# Substitutions in a nanobody directed against a DUF3168 domain-containing protein

The target is a DUF3168 domain-containing protein: MFIIVDFRDIFVKTFVALANDSELIKLLDIDLAEVTDSNERMGKIREQIKESIKPNDILNNNNTRLCIHPETGEWQPSRQVIKYLAVDVHITNDRDEIDRRANKIVKRIIEVLDTRERKLHNLKPLEIGLIGLQYKKDSAEESQSSGWQKYSVVFEYRFLKL

The starting nanobody, numbered sequentially and not by an antibody scheme, is: EVQLVESGGGLVQAGDSLRLSCTASGRISDVQPIAWFRQAPGKEREFVSVIRWFDDATDYADSVRGRFSISADSAKNTVYLQMNSLKPEDTAVYYCAVARGVFIDLLRKAKDYGHWGQGTQVTVSS

A model of the two together, with the target as the first chain:
């Protein structure tokens, strides 16, 4: 039997968890104070939180972007499949230097998504795979855009092999 | 197509508790919230409570906050409304519905919901 893993479902759940976190939204400089329409709110958030390997619109403005994308998967003979998801932070040098914003954003992403961090705050794991998202690492990475930095936050998730 | 079936309604006395169930027969996205509304005779449908499945985010109308509790069991495709300390004012037909959006704080009106169950009657006598 072929196992089908639909990353689209994982992306949607990850996106909704991040998009509903008011601290993260504030750290991304997304102003929702006067936004009462759900479609308008979604539109503003989707300008800065994306399903992509990299942002394709940094010439439009210098706002911080989060890019959610899959990492390589791993087969396990124990009837579980381990997969990885990355949330990349793309931020300008100027925005980061004001208050070390990238570090705050990385920390908040982990607090919102990580199963252990959620448990510490009496929240259940996200219903993603068997045990939610488990933080693995974060790293500064080479940005291909002058004046920008990139940080990658990697999570593990697991599902049953059929 | 999703079908929602409410159950658990009945006649109770003031101060009693009831638990309503809303079972979905079909595919519901884990990120689409499910809400309870209620409608008393001669009145419009009124928001009661909402839950988003995958992260258990919830909200409540002020009139029921502290007395009602919403929960979900994704394995059973079911949302529950635990109603404690019932009052005659809680008498209504209770409906569950699937939200059109994902932002719980913006999902307080019936127009924000697209797929409705048939309802279950709750009657609270003095």
């Amino acid at each position: 039997m072929f196992i089908i893993v639909d990353f689209r479902d994982i992306f949607v759940k990850t996106f909704v968890a991040l998009a509903n976190d008011s601290e993260l939204i504030k750290l991304l400089d997304i102003d929702l104070a006067e936004v009462t329409d759900s479609n308008e709110r979604m539109g503003k958030i989707r300008e800065q939180i994306k399903e992509s390997i990299k942002p394709n619109d940094i010439l439009n403005n210098n706002n911080t972007r989060l890019c959610i994308h899959p990492e390589t998967g791993e087969w396990q003979p124990s009837r579980q499949v381990i997969k990885y998801l990355a949330v990349d932070v793309h931020i300008t040098n100027d925005r980061d230097e004001i208050d070390r914003r990238a570090n705050k954003i990385v920390k908040r992403i982990i607090e919102v998504l990580d199963t252990r961090e959620r448990k510490l705050h009496n929240l259940k794991p996200l219903e993603i795979g068997l045990i939610g998202l488990q933080y693995k690492k974060d790293s500064a990475e080479e940005s291909q855009s002058s004046g920008w930095q990139k940080y990658s936050v990697v999570f593990e998730y697991r599902f049953l092999k059929l | 197509e999703v079908q929602l079936v409410e159950s658990g309604g009945g006649l109770v006395q003031a101060g009693d508790s009831l638990r309503l169930s809303c079972t979905a027969s079909g595919r519901i996205s884990d990120v689409q919230p499910i809400a309870w509304f209620r409608q008393a005779p001669g009145k419009e449908r009124e928001f009661v409570s909402v839950i988003r499945w995958f992260d258990d985010a919830t909200d409540y109308a002020d009139s029921v906050r502290g007395r009602f509790s919403i929960s979900a069991d994704s394995a059973k495709n079911t949302v529950y409304l635990q109603m404690n300390s019932l009052k005659p004012e809680d008498t209504a037909v209770y409906y569950c519905a699937v939200a059109r959006g994902v932002f719980i704080d913006l999902l307080r009106k019936a127009k924000d919901y697209g797929h409705w169950g048939q309802g279950t009657q709750v009657t609270v006598s003095s």

Every structure here is a model, and every statement about binding is a prediction drawn from the modelled interface, not a measurement.

## CDR1 and CDR2 beside the target's K124–I128 loop

If D55S is made in CDR2, binding to the target is likely to be poorer. The binder's D55 only grazes target residues R118, K124 and L126, whereas S55 forms a backbone hydrogen bond with R118. Next door, the binder's F54 gains contact with target E127 and loses target A17. That rearrangement may cost more than the new bond returns, and the starting design remains the parent.

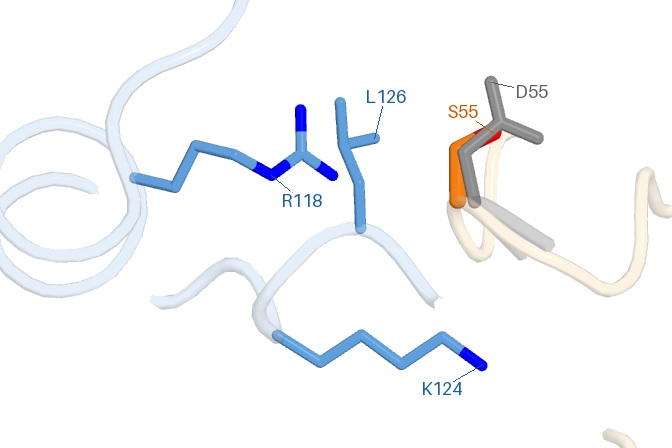
D55S beside target R118, K124 and L126, with the old side chain in gray, the new one in orange and target residues in blue. These views use one predicted model apiece and draw its polar contacts as dashes; the text counts only contacts that most of the models share.

For D30S with D56G, the prediction is that binding holds roughly steady. In the parent, D30 of CDR1 forms a salt bridge with target K13 but lies near the like-charged target E127, while D56 of CDR2 pairs with target K124. Serine and glycine retain only slight contact with these lysines. The salt bridges may contribute little, or relief of the repulsion may offset their loss. The variant is not carried forward.

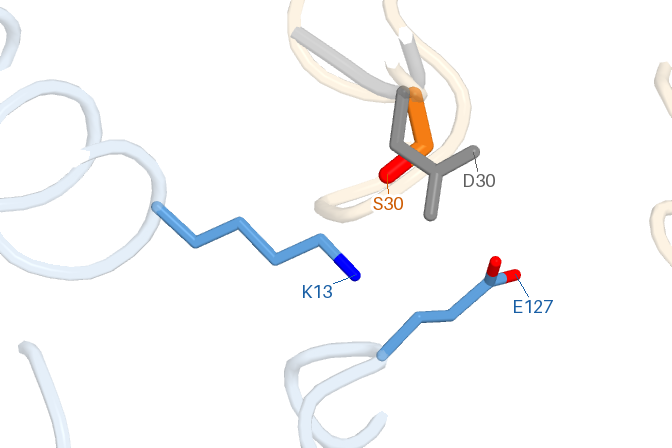
D30S beside target K13 and E127.

## CDR2 and CDR3 against the target helices

With F54L and L106F, the binder is expected to bind more tightly. In CDR2, L54 keeps the phenylalanine's contacts with target K13, V16, A17 and L126, preserves the main-chain hydrogen bond with target E127, and now rests against that residue too. In CDR3, F106 covers target T36, S38 and R41 as leucine does, and also reaches V35 and D37. Leucine may fit better between helix and loop while the ring covers more surface, although this variant cannot separate their effects. It becomes the parent.

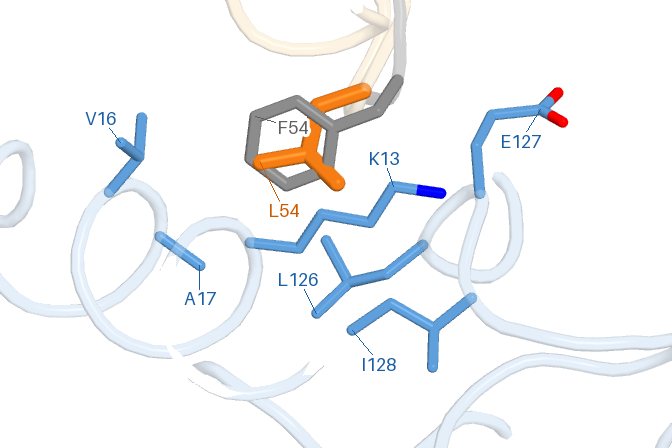
F54L among target K13, V16, A17, L126, E127 and I128.

The predicted grip of the variant carrying W53R and F106E loosens greatly, and no reliable bound arrangement emerges. The binder's W53, in CDR2, makes a backbone hydrogen bond to target K124 in the starting model, and F106 lies across target V35 to S38 and R41. Glutamate would remove the ring and bring a negative charge near target D37, but either substitution could be responsible. Neither is kept.

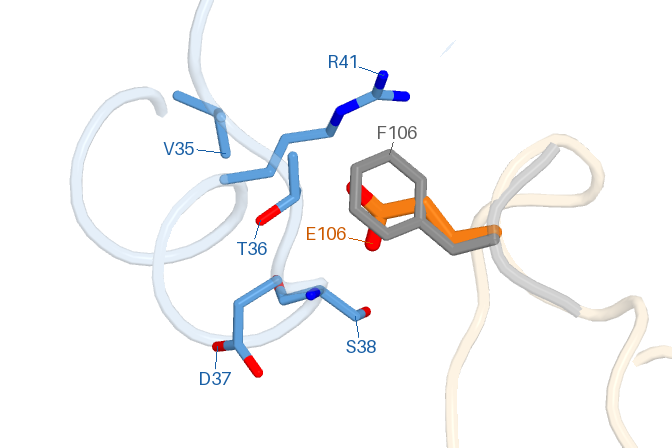
F106E laid onto the parent's pose, with target V35, T36, D37, S38 and R41.

F103S appears highly detrimental to predicted binding. The parent's F103, in CDR3, nestles among target A19, N20, R41, M42 and I45, bridging two helical segments, whereas the serine variant cannot be placed with confidence. A small polar side chain probably leaves this partly hydrophobic site unfilled. Because the substitution is made alone, it marks F103 as a likely anchor, and the parent stands.

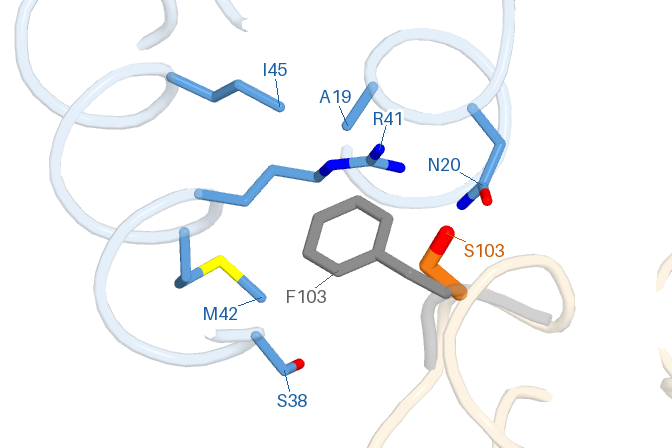
F103S superimposed on the parent's pose, with target A19, N20, S38, R41, M42 and I45.

## Polar and nonpolar contacts across the CDRs

If D30S is made alone, binding is likely to be better. The binder gives up its salt bridge with target K13, and S30 instead hydrogen-bonds to the backbone of target E127. Elsewhere, L54 gains contact with target I128, while R52 loses target V16 and F103 loses target A19. A neutral hydroxyl plausibly suits the surroundings of the acidic E127 better than a carboxylate does. D56G may have masked this benefit earlier, although the parent also differs. D30S is carried forward.

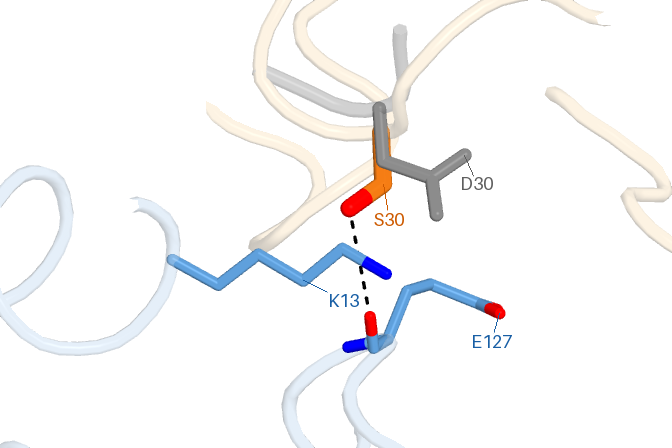
D30S as a single substitution, with target K13 and E127.

For D55E with F106N, the computed result is that binding deteriorates sharply. The parent's D55 merely brushes target R118 and L126, whereas F106 lies against target T36, D37, S38 and R41. The variant has no dependable pose from which to read new contacts. Exchanging the broad ring for a small amide seems the likelier cause, though D55E may contribute, and the parent is retained.

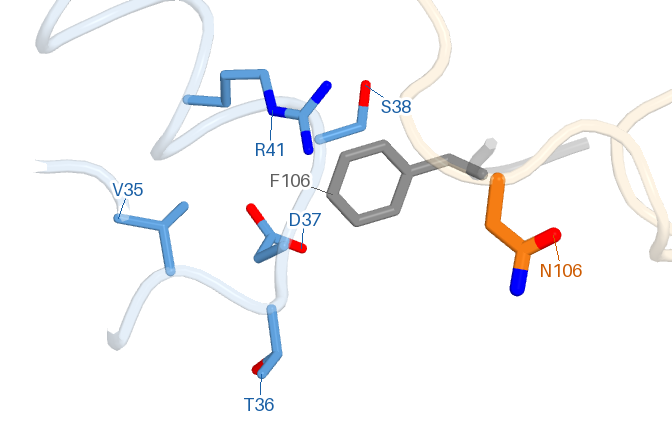
F106N laid onto the parent's pose, beside target V35 to S38 and R41.

With V31D and V102S, the binder is expected to bind far less tightly. V31 of CDR1 sits against target V12, K13 and V16, and V102 of CDR3 meets the same V16. The variant's placement is too uncertain to interpret, but aspartate and serine would be costly to strip of water against this largely nonpolar helix face. Their separate effects are unknown, and both valines stay.

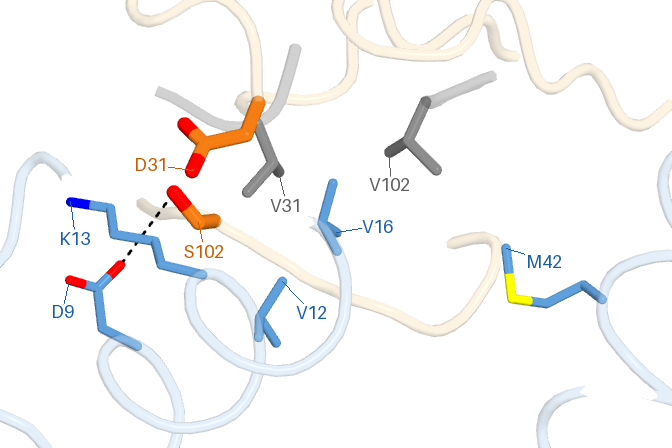
V31D and V102S with target D9, V12, K13, V16 and M42.

The modelled grip of the variant combining S30T and F103Y loosens markedly. In the parent, S30 bonds to the backbone of target E127, and F103 fits among target N20, R41, M42 and I45. The substitutions add only a methyl group and a hydroxyl, yet no credible complex results. At least one of these sites probably tolerates little extra bulk or altered polarity, and the variant is set aside.

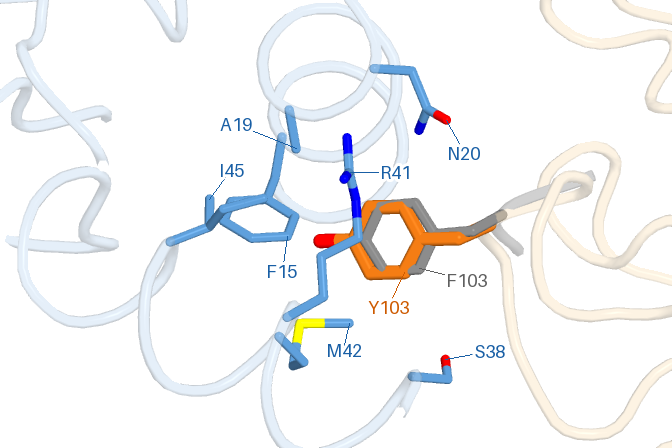
F103Y with target F15, A19, N20, S38, R41, M42 and I45.

The pairing of W53R and G101S appears beneficial to predicted binding. The binder's R53, like the tryptophan it replaces, only skims target E127. In CDR3, G101 has no consistent partner and S101 just reaches target S38, while the binder's S30 loses its hydrogen bond to target E127. These contacts do not explain the gain. Both substitutions enter the parent, and the tolerance of R53 here suggests that F106E is the more damaging member of the earlier pair.

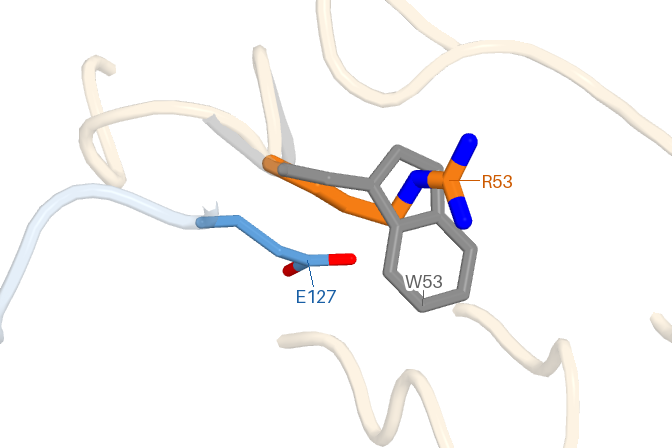
W53R beside target E127.

## The sites around binder positions 54, 103 and 106

If D56W and F103R are made, binding is likely to be much poorer. The first removes the carboxylate that pairs with target K124. The second puts a positive charge where the ring meets target N20, R41, M42 and I45. No trustworthy pose is found, so repulsion from R41 and burial of charge beside M42 and I45 are only plausible explanations, and the tryptophan may add to the loss. The parent is unchanged.

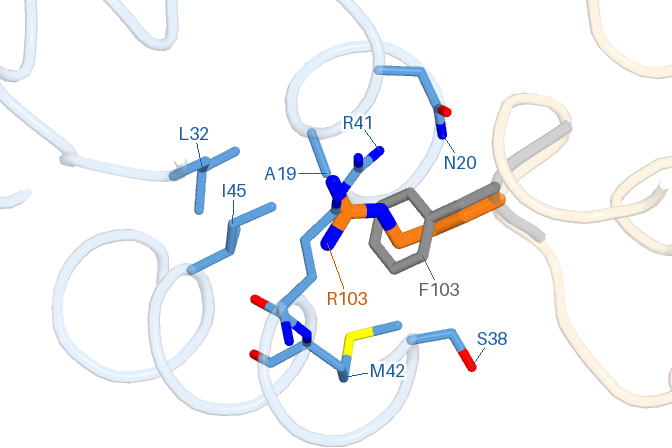
F103R overlaid on the parent's pose, with target A19, N20, L32, S38, R41, M42 and I45.

For the reversion L54F, the prediction is that binding deteriorates substantially. L54 contacts target K13, V16, A17, L126 and I128. Phenylalanine keeps most of these and the main-chain bond with target E127, but leans onto E127 and leaves V16. In CDR1, S30 loses contact with target E127 and V31 with target V12. The larger ring seems to disturb the fit along the helix, which supports a contribution from leucine to the earlier gain with L106F. L54 is retained.

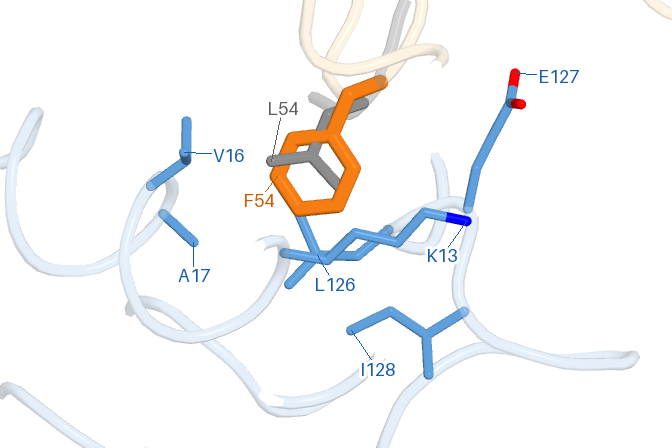
L54F among target K13, V16, A17, L126, E127 and I128.

With F103Y alone, the binder is expected to bind much less tightly. Tyrosine meets the same target residues as phenylalanine, namely N20, R41, M42 and I45. However, the binder's D105 loses its salt bridge with target R41, and F106 loses contact with target D37. Accommodating the hydroxyl may therefore displace the adjoining stretch of CDR3. This substitution could also account for the earlier loss alongside S30T, and F103 stays.

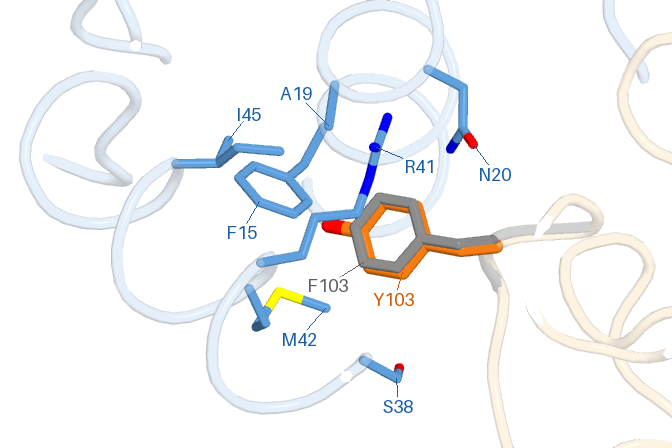
F103Y as a single substitution, with target F15, A19, N20, S38, R41, M42 and I45.

The predicted grip of the variant bearing D56K and F103S loosens severely, and the nanobody adopts a different pose. K56 has no stable partner in place of the salt bridge to target K124. S103 lies away from the site between the helices and only grazes target D138. F103S is already very damaging alone, so any added cost of reversing the charge at position 56 cannot be judged. The parent stands.

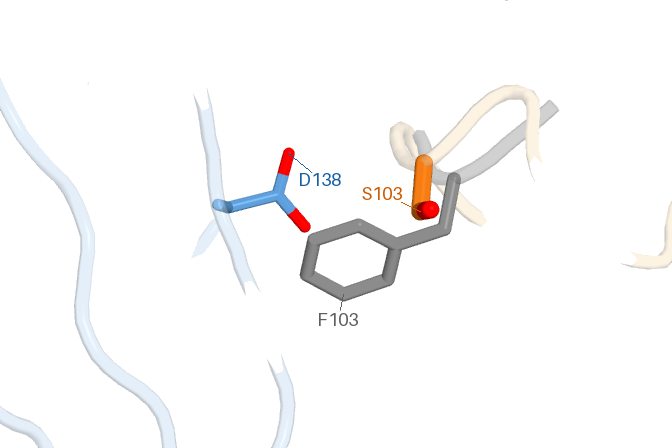
F103S near target D138, with the parent laid onto the variant's pose.

The combination of D105W and F106R appears strongly detrimental to modelled binding. In the parent, D105 forms a salt bridge with target R41, and F106 covers that arginine and target T36 to S38. In the variant the pose shifts, leaving W105 in glancing contact with target A140 and R106 with target Y151, while L54 loses target I128. Removing an acid and adding a base beside R41 probably spoils the match of both charge and shape. Neither substitution is adopted.

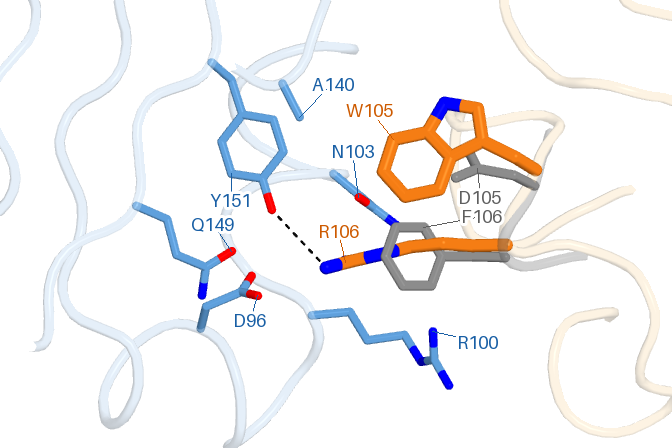
D105W and F106R near target D96, R100, N103, A140, Q149 and Y151, with the parent laid onto the variant's pose.

If L54E and F103L are made, binding is likely to be far poorer, and the model settles on no convincing complex. Glutamate would introduce a charge where L54 meets the nonpolar target residues V16, A17, L126 and I128, close to the acidic E127. Leucine at binder position 103 remains hydrophobic but may not fill the ring's place among target N20, R41, M42 and I45. The loss cannot be apportioned between them, and the parent is kept.

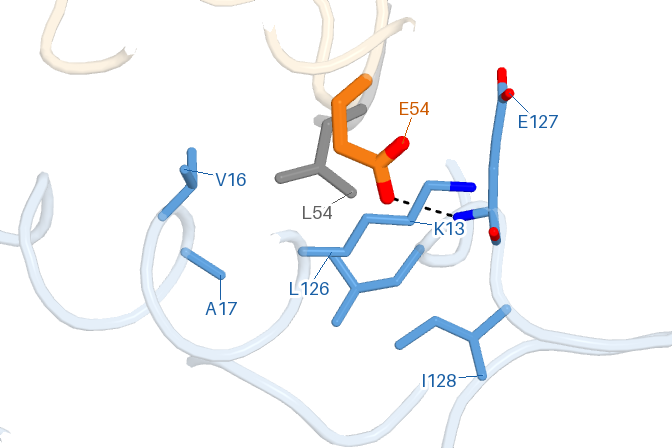
L54E among target K13, V16, A17, L126, E127 and I128.

## The interface as a whole

The best design carries D30S, W53R, F54L, G101S and L106F. It is predicted to bind far better than the starting nanobody, and its interface is modelled with confidence.

Its sequence is: EVQLVESGGGLVQAGDSLRLSCTASGRISSVQPIAWFRQAPGKEREFVSVIRRLDDATDYADSVRGRFSISADSAKNTVYLQMNSLKPEDTAVYYCAVARSVFIDFLRKAKDYGHWGQGTQVTVSS

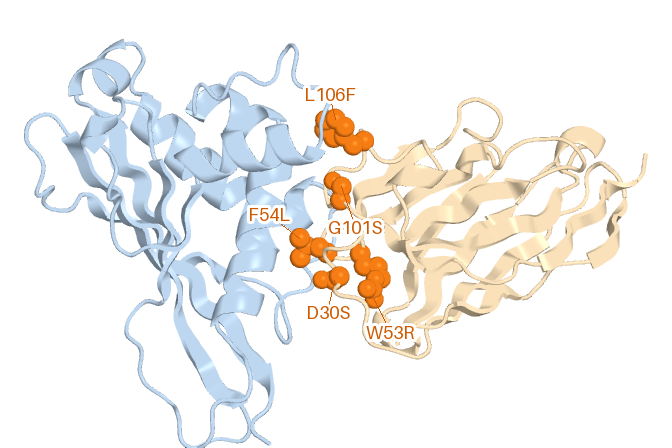
The final complex, with the target in pale blue, the binder in pale orange and the side chains that differ from the start as orange spheres.

The predictions favor a binder that meets this target with closely fitted hydrophobic side chains. The clearest preferences are phenylalanine at position 103, among target N20, R41, M42 and I45, and leucine at 54, between the target's K13–A17 helical segment and its L126–I128 loop. Phenylalanine at 106, over target T36 to S38 and R41, and valines at 31 and 102, around target V16, also seem favored, although that evidence comes from paired substitutions.

Around this core, the predictions prefer serine to aspartate at binder position 30, and aspartate to serine at 55. The best model retains salt bridges from D56 to target K124 and from D105 to target R41, with hydrogen bonds from R52 to target N20 and from the framework residue S74 to target E127, though none is tested alone. R53 and S101 are favored as a pair, for reasons the contacts leave open.

The substitutions most clearly to avoid are serine or tyrosine at 103 and phenylalanine at 54. More broadly, every variant that places a charged or polar side chain at binder position 31, 54, 102, 103 or 106 is predicted to bind much more weakly, so these positions are best kept nonpolar and matched in size to their sites.